Interviewer: The target is a ribosome-associated protein from Bacillota, with this sequence: MYKEIKIQEEYIKLDQLLKMADLVQSGGHAKLMIQDGMVKLNGIKEYQRGKKIRVGDVVEIQGNKVKVIE

The starting nanobody, numbered sequentially along its chain, is: EVQLLESGGGEVQPGGSLRLSCAASGFTFSTFLMSWYRQAPGKQREWVSVISRSGRTAYAESVKGRFTISRDNAKNTLYLQMSSLRAEDTAVYYCTSFGGSERDSSSFVNYWGQGTLVTVKP

Modelled complex:
């Protein structure tokens, strides 16, 4: 599945993006998925739940992709 | 072939307990993150709990303190101990696995079981 998420600020934190996109159900869920290496940012595994995600970035989790747009 | 086979579902009274099991085969169990999801009749499938490869756990708020997820990597088995069951816990429960593919460790694969029915009767 593919989603686009608009942000008005310079960035959104990775765990917040996943919750906003309904791809995880809580902060604890997001933290566990990210820290266990189950999330990719622009094709590369990302382990920092607070990673800043900016317009143009693509995040992938469990076969779902989220592109951040303006 | 990959299989996830759930068992342990059934009918139970409110306040009762059940233990669900999920027997896994066809992949390297210890390298996969394991989860339980559930789907009540007429509702969307919802996440229940997850256990990481290293044993870290997280739970949906609705089940915290009542459900315990665990795994036995030697037996390739995922468990869900359910207690203090309520009518709203009635659902088909699905075992899922998520991890790197054997062909390309940078790719992810996600497997699902067939589900086991849990019914909490009044």
């Amino acid at each position: 599945m593919y989603k686009e998420i608009k942000i008005q600020e310079e960035y959104i934190k990775l765990d917040q993006l996943l919750k906003m996109a309904d791809l995880v159900q809580s902060g604890g869920h997001a933290k566990l998925m990210i820290q266990d290496g189950m999330v990719k940012l622009n094709g590369i595994k990302e382990y920092q739940r607070g990673k800043k995600i900016r317009v143009g970035d693509v995040v992938e989790i469990q076969g779902n992709k989220v592109k951040v747009i303006e | 072939e990959v299989q996830l086979l759930e068992s342990g579902g059934g009918e139970v009274q409110p306040g009762g307990s059940l233990r669900l099991s999920c027997a896994a085969s066809g992949f390297t169990f210890s390298t996969f993150l394991m989860s339980w999801y559930r789907q009540a009749p007429g509702k969307q499938r919802e996440w229940v709990s997850v256990i990481s490869r290293s044993g870290r756990t997280a739970y949906a708020e609705s089940v915290k303190g009542r459900f315990t997820i665990s795994r036995d990597n030697a037996k390739n088995t995922l468990y869900l101990q359910m207690s203090s069951l309520r009518a709203e816990d009635t659902a088909v429960y699905y075992c899922t696995s998520f991890g790197g593919s054997e062909r390309d460790s940078s790719s992810f694969v996600n497997y699902w079981g067939q589900g086991t029915l849990v019914t909490v009767k009044p």

Designer: Every verdict on binding comes from a prediction of the interface, so structures and outcomes alike are computed rather than measured.

Interviewer: The first trial is F108E, in the binder's CDR3. What happens?

Designer: It is predicted to be harmless. Phe108 lies against the target's Met38, Lys40 and Lys45, while glutamate forms salt bridges with both lysines. Binder Ser105 gains a hydrogen bond to Lys40, but binder Leu33 and Phe98 lose some packing. The gains and losses may cancel, and the starting design stays.

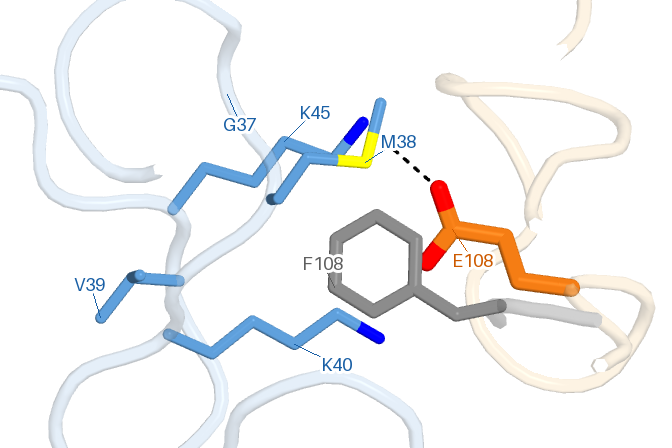
F108E, with the old side chain gray, the new one orange, and target residues including Met38, Lys40 and Lys45 blue. Only one of the repeated predictions is pictured each time, with dashes for its possible hydrogen bonds; a bond that most other predictions lack is treated as absent in the text.

Interviewer: What about S105P, in the same loop?

Designer: This swap is also predicted to be harmless, and is not kept. Serine and proline both only graze the target's Lys45.

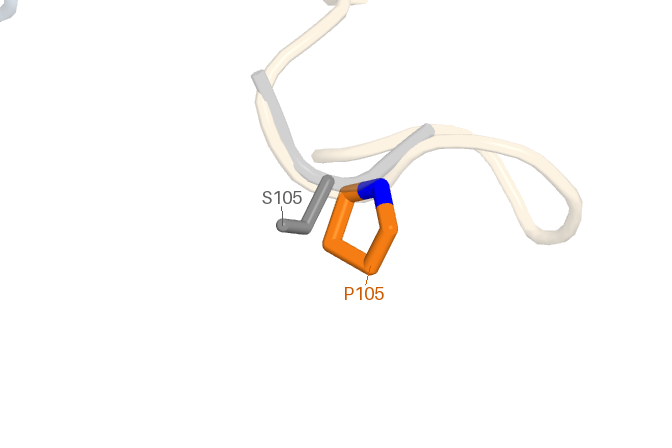
S105P, with no target residue near enough to be drawn.

Interviewer: And F98Y, near the start of CDR3?

Designer: That is predicted to be helpful. The ring still rests against the target's Met33, Met38 and Gln62, and tyrosine adds hydrogen bonds to the backbone of Met38 and Gln62. Its hydroxyl probably anchors a ring that already fits. This becomes the best design so far.

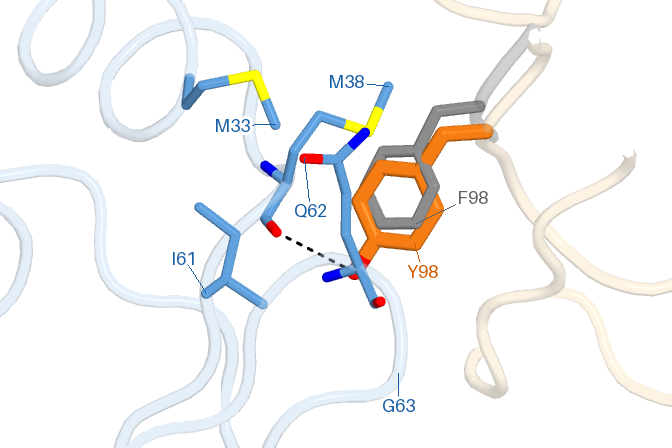
F98Y among target residues including Met33, Met38 and Gln62.

Interviewer: How does V50Y fare in CDR2?

Designer: It is predicted to be very harmful. Valine sits against the target's Leu32, whereas the tyrosine variant cannot be placed reliably on the target. The ring may simply be too large for the space. Val50 stays.

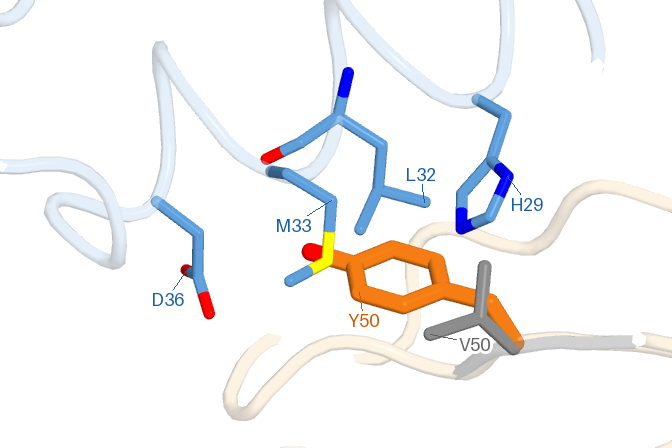
V50Y laid onto the earlier design's pose, beside target His29, Leu32, Met33 and Asp36.

Interviewer: Back in CDR3, what does N110Q do?

Designer: The prediction is that it is harmless. Either amide only brushes the target's Gln62. Binder Tyr98 loses its hydrogen bond to the backbone of target Met38, at no evident cost. The swap is not carried forward.

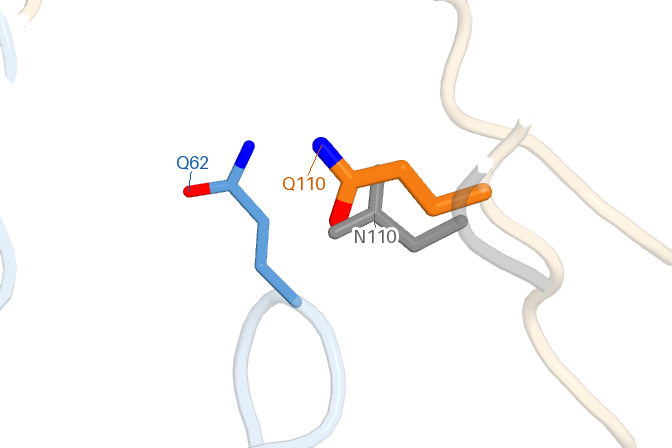
N110Q beside target Gln62.

Interviewer: Next is S52R, in CDR2.

Designer: This one is predicted to be very harmful, and is dropped. Serine nestles against the target's Leu32 and Asp36, but with arginine no dependable binding arrangement emerges. A nearby aspartate might seem to invite a positive charge, yet there is probably too little room.

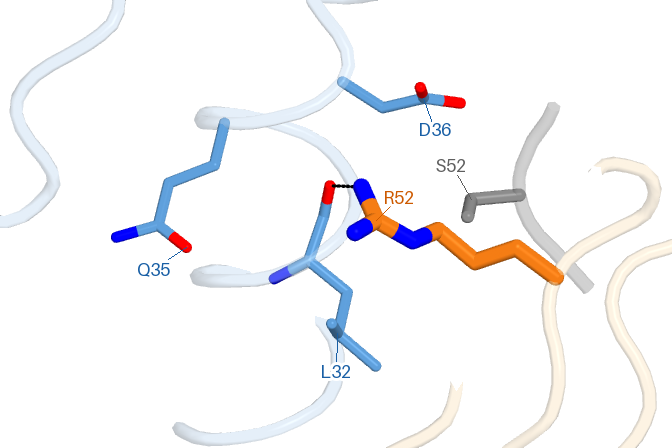
S52R with target Leu32, Gln35 and Asp36.

Interviewer: And its neighbor, with R53N?

Designer: That is predicted to be harmful. Arg53 forms a salt bridge with the target's Asp36, hydrogen-bonds to that residue's backbone and leans on Met38. The shorter, neutral asparagine hardly reaches Asp36, which likely explains the loss. Arginine stays.

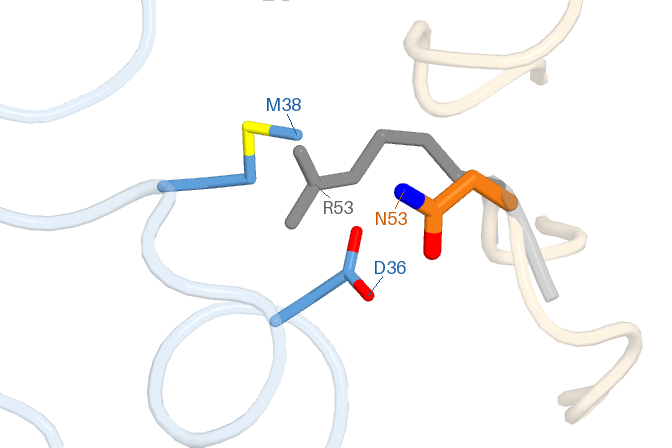
R53N with target Asp36 and Met38.

Interviewer: What comes of L33H, in CDR1?

Designer: Histidine is predicted to be very harmful there. Leucine fits against the target's Met33, Asp36 and Met38, while the variant has no trustworthy modelled position. A rigid, polar ring may suit those two greasy methionines poorly. Leu33 remains.

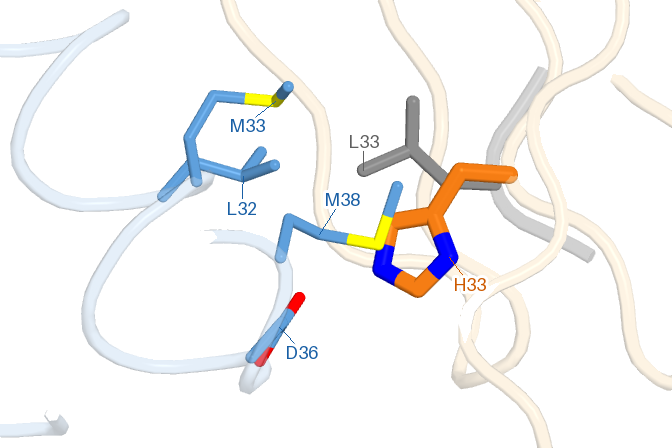
L33H facing target Leu32, Met33, Asp36 and Met38.

Interviewer: How about A58Y, in CDR2?

Designer: It is predicted to be harmful and is set aside. Alanine only skims the target's helix at Gly28, His29 and Leu32. Tyrosine presses against Gly28 and Leu32, but binder Arg56 loses its salt bridge to target Asp36. The bulky ring may shift the surrounding loop.

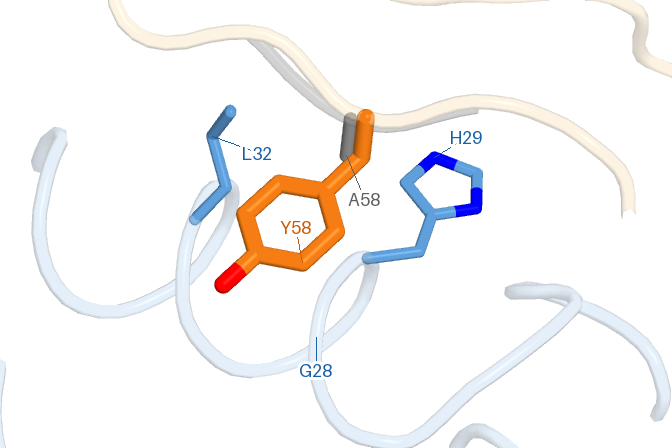
A58Y beside target Gly28, His29 and Leu32.

Interviewer: The next trial returns to CDR1 with L33V.

Designer: Valine is predicted to be harmless. It keeps leucine's contacts with the target's Asp36 and Met38, though not Met33. Set beside histidine, this suggests that aliphatic character matters more here than exact length. The best design so far keeps leucine.

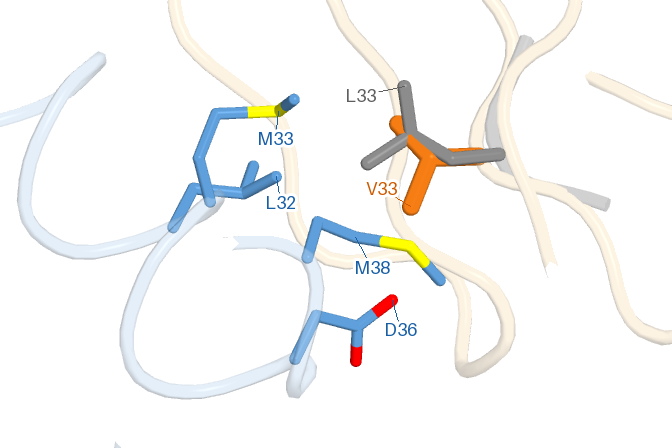
L33V facing target Leu32, Met33, Asp36 and Met38.

Interviewer: What does F108R do in CDR3?

Designer: It is predicted to be harmful. Phenylalanine's packing gives way to a positive charge near the target's Lys45, which probably repels it. Binder Tyr98 loses its contact with target Met33 and its bond to Met38, and binder Ser106 loses its backbone bond to target Lys40. Binder Glu102 gains a salt bridge to Lys45 and binder Ser105 meets Lys40, apparently without making up the difference. Phe108 stays.

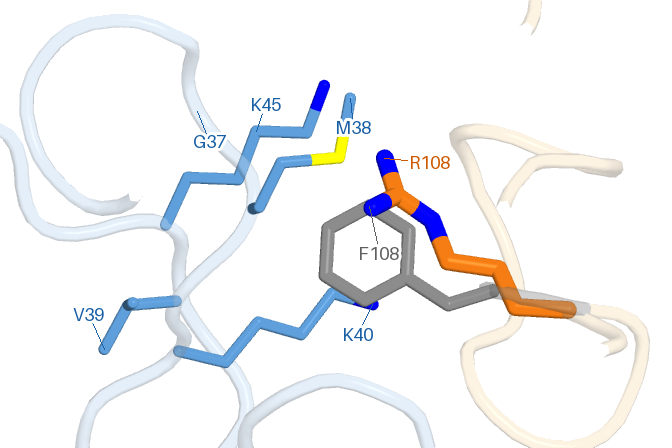
F108R near target residues including Met38, Lys40 and Lys45.

Interviewer: And A58V, in CDR2?

Designer: This swap is predicted to be helpful. Valine settles against the target's Gly28, His29 and Leu32, which alanine scarcely reaches. It seems to fill a small gap for which tyrosine is too large. Val58 joins Tyr98 in the best design so far.

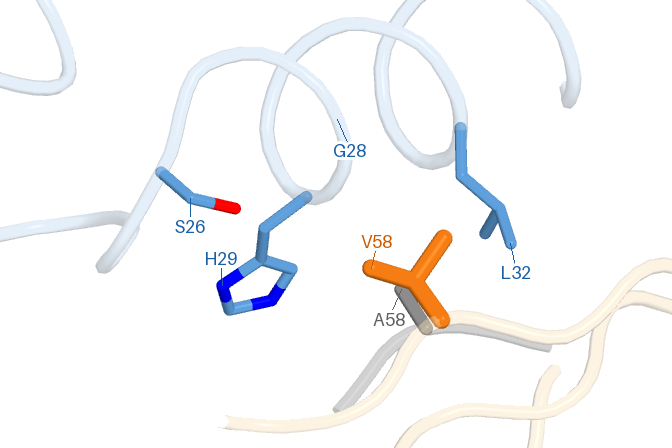
A58V beside target Ser26, Gly28, His29 and Leu32.

Interviewer: What about S107E, in CDR3?

Designer: It is predicted to be harmless and is not retained. Like serine, glutamate makes only glancing contact with the target's Lys40. Having an opposite charge nearby does not guarantee a salt bridge.

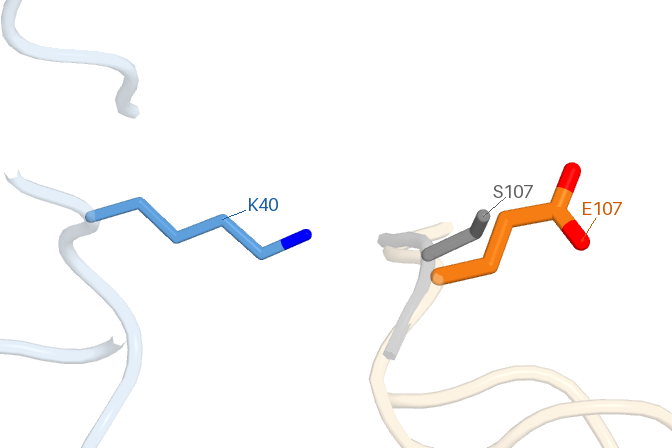
S107E near target Lys40.

Interviewer: One position along, how does F108S turn out?

Designer: Serine is predicted to be harmful, so phenylalanine stays. The ring covers the target's Met38, Val39, Lys40 and Lys45, whereas serine just brushes Lys40. Binder Tyr98 also loses its bond to the Met38 backbone. Unlike glutamate, serine seems to offer nothing in exchange for the lost packing.

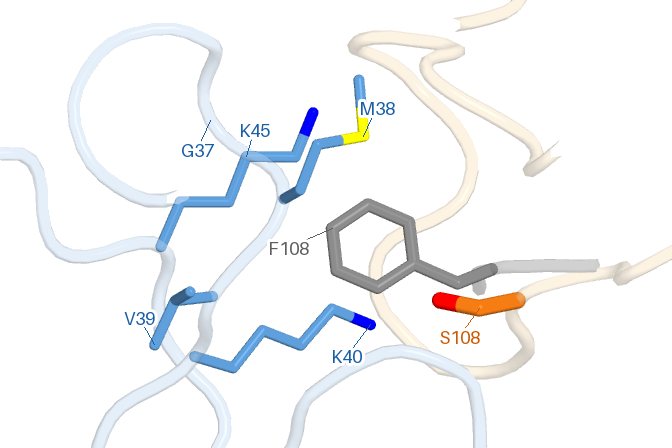
F108S near target residues including Met38, Val39, Lys40 and Lys45.

Interviewer: Next comes G100D, also in CDR3.

Designer: That is predicted to be helpful. Glycine has no consistent contact with the target, while aspartate forms a salt bridge with its Lys45. Binder Ser52 also gains contact with target Asp36. The likely benefit is pairing with the lysine without giving up the binder's Phe108. Asp100 enters the best design so far.

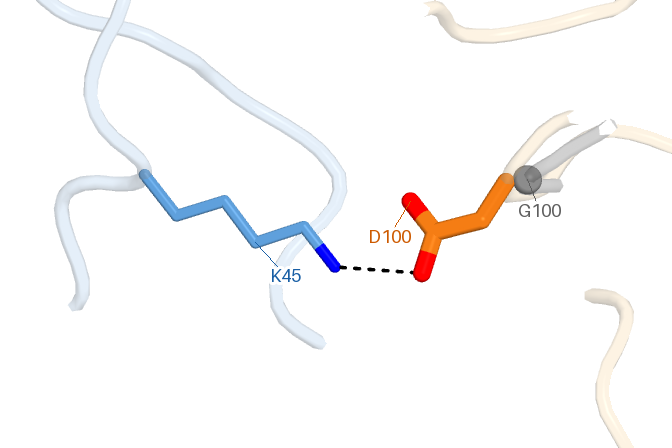
G100D beside target Lys45.

Interviewer: What if that residue is lengthened, with D100E?

Designer: The longer acid is predicted to be harmful. It keeps the salt bridge and adds packing against the target's Lys45, and binder Arg56 regains its salt bridge to target Asp36. These contacts do not explain the result. Aspartate stays.

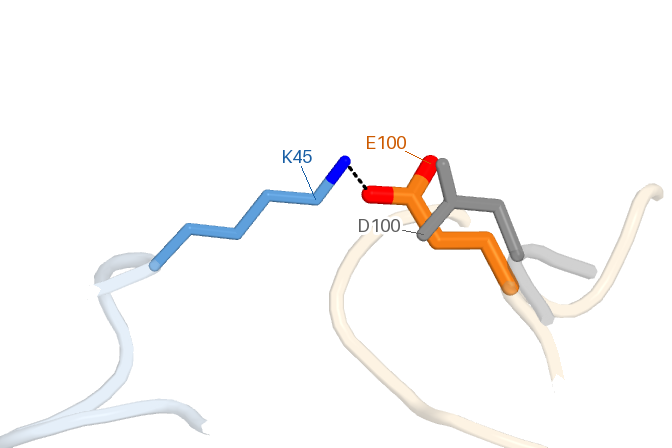
D100E beside target Lys45.

Interviewer: And G99L, just before it in the loop?

Designer: It is predicted to be very harmful and is discarded. Glycine lightly touches the target's Met38, but leucine finds no stable partner. Binder Tyr98 gains a bond to the backbone of target Gly63, and binder Asp100 and Ser105 engage target Lys40. However, binder Ser52 and Arg53 lose packing against target Asp36, and Arg53 loses a backbone hydrogen bond to it. A reshaped CDR3 may be disturbing how CDR2 sits.

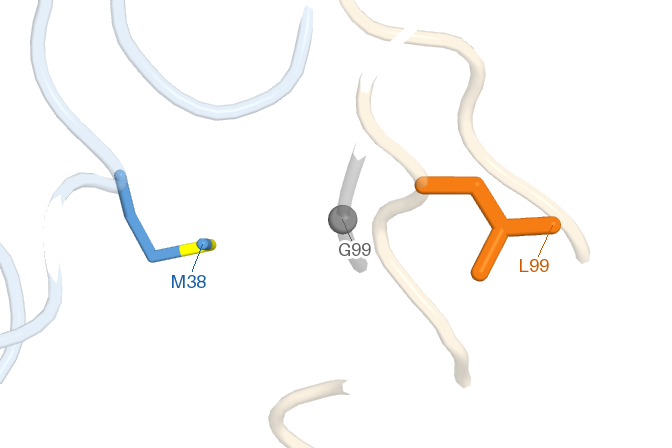
G99L near target Met38.

Interviewer: How does G99V compare with the best design so far?

Designer: Valine too is predicted to be very harmful. It makes no lasting target contact, binder Ser52 and Arg53 again lose contacts with target Asp36, and binder Phe108 slips off target Lys45. Both swaps suggest that the loop needs glycine's small size or backbone freedom, and Gly99 remains.

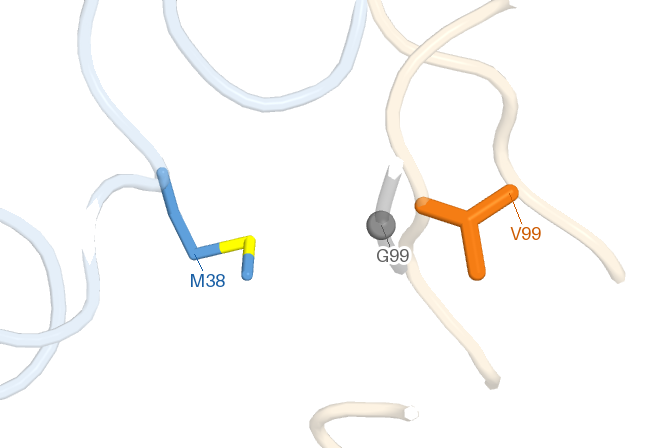
G99V near target Met38.

Interviewer: Which design is best overall?

Designer: The one carrying A58V, F98Y and G100D. It is predicted to bind far better than the start, with a confidently modelled interface. Its sequence is: EVQLLESGGGEVQPGGSLRLSCAASGFTFSTFLMSWYRQAPGKQREWVSVISRSGRTVYAESVKGRFTISRDNAKNTLYLQMSSLRAEDTAVYYCTSYGDSERDSSSFVNYWGQGTLVTVKP

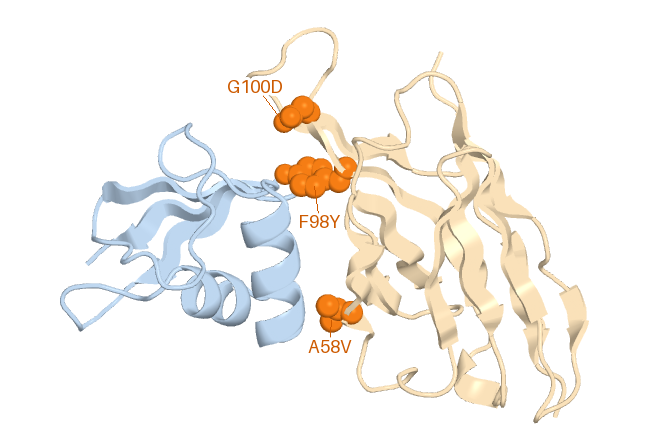
The whole final complex, with the target pale blue, the binder pale orange, and the side chains from A58V, F98Y and G100D as orange spheres.

Interviewer: So what does this target want from a binder?

Designer: The predictions favor compact side chains against the target's helix around Leu32, supplied by binder Val50, Ser52 and Val58. Beside them, framework Trp47 rests on target Gln25 and His29. Over the target's Met33 and Met38, they favor an aliphatic residue at binder position 33 and a tyrosine at 98 that both packs and bonds to the backbone.

Around that core, binder Arg53 pairs with target Asp36, and binder Arg56 hydrogen-bonds to target Gln35. The target's lysines are met by the binder's short acid at 100, the backbone of Ser106 and the ring of Phe108, for which glutamate is a tolerated substitute in the starting design.

On the binder, the predictions argue against bulk at 50, 52 and 58, histidine at 33, losing the arginine at 53, lengthening the acid at 100, a positive or small polar residue at 108, and a branched side chain in place of Gly99.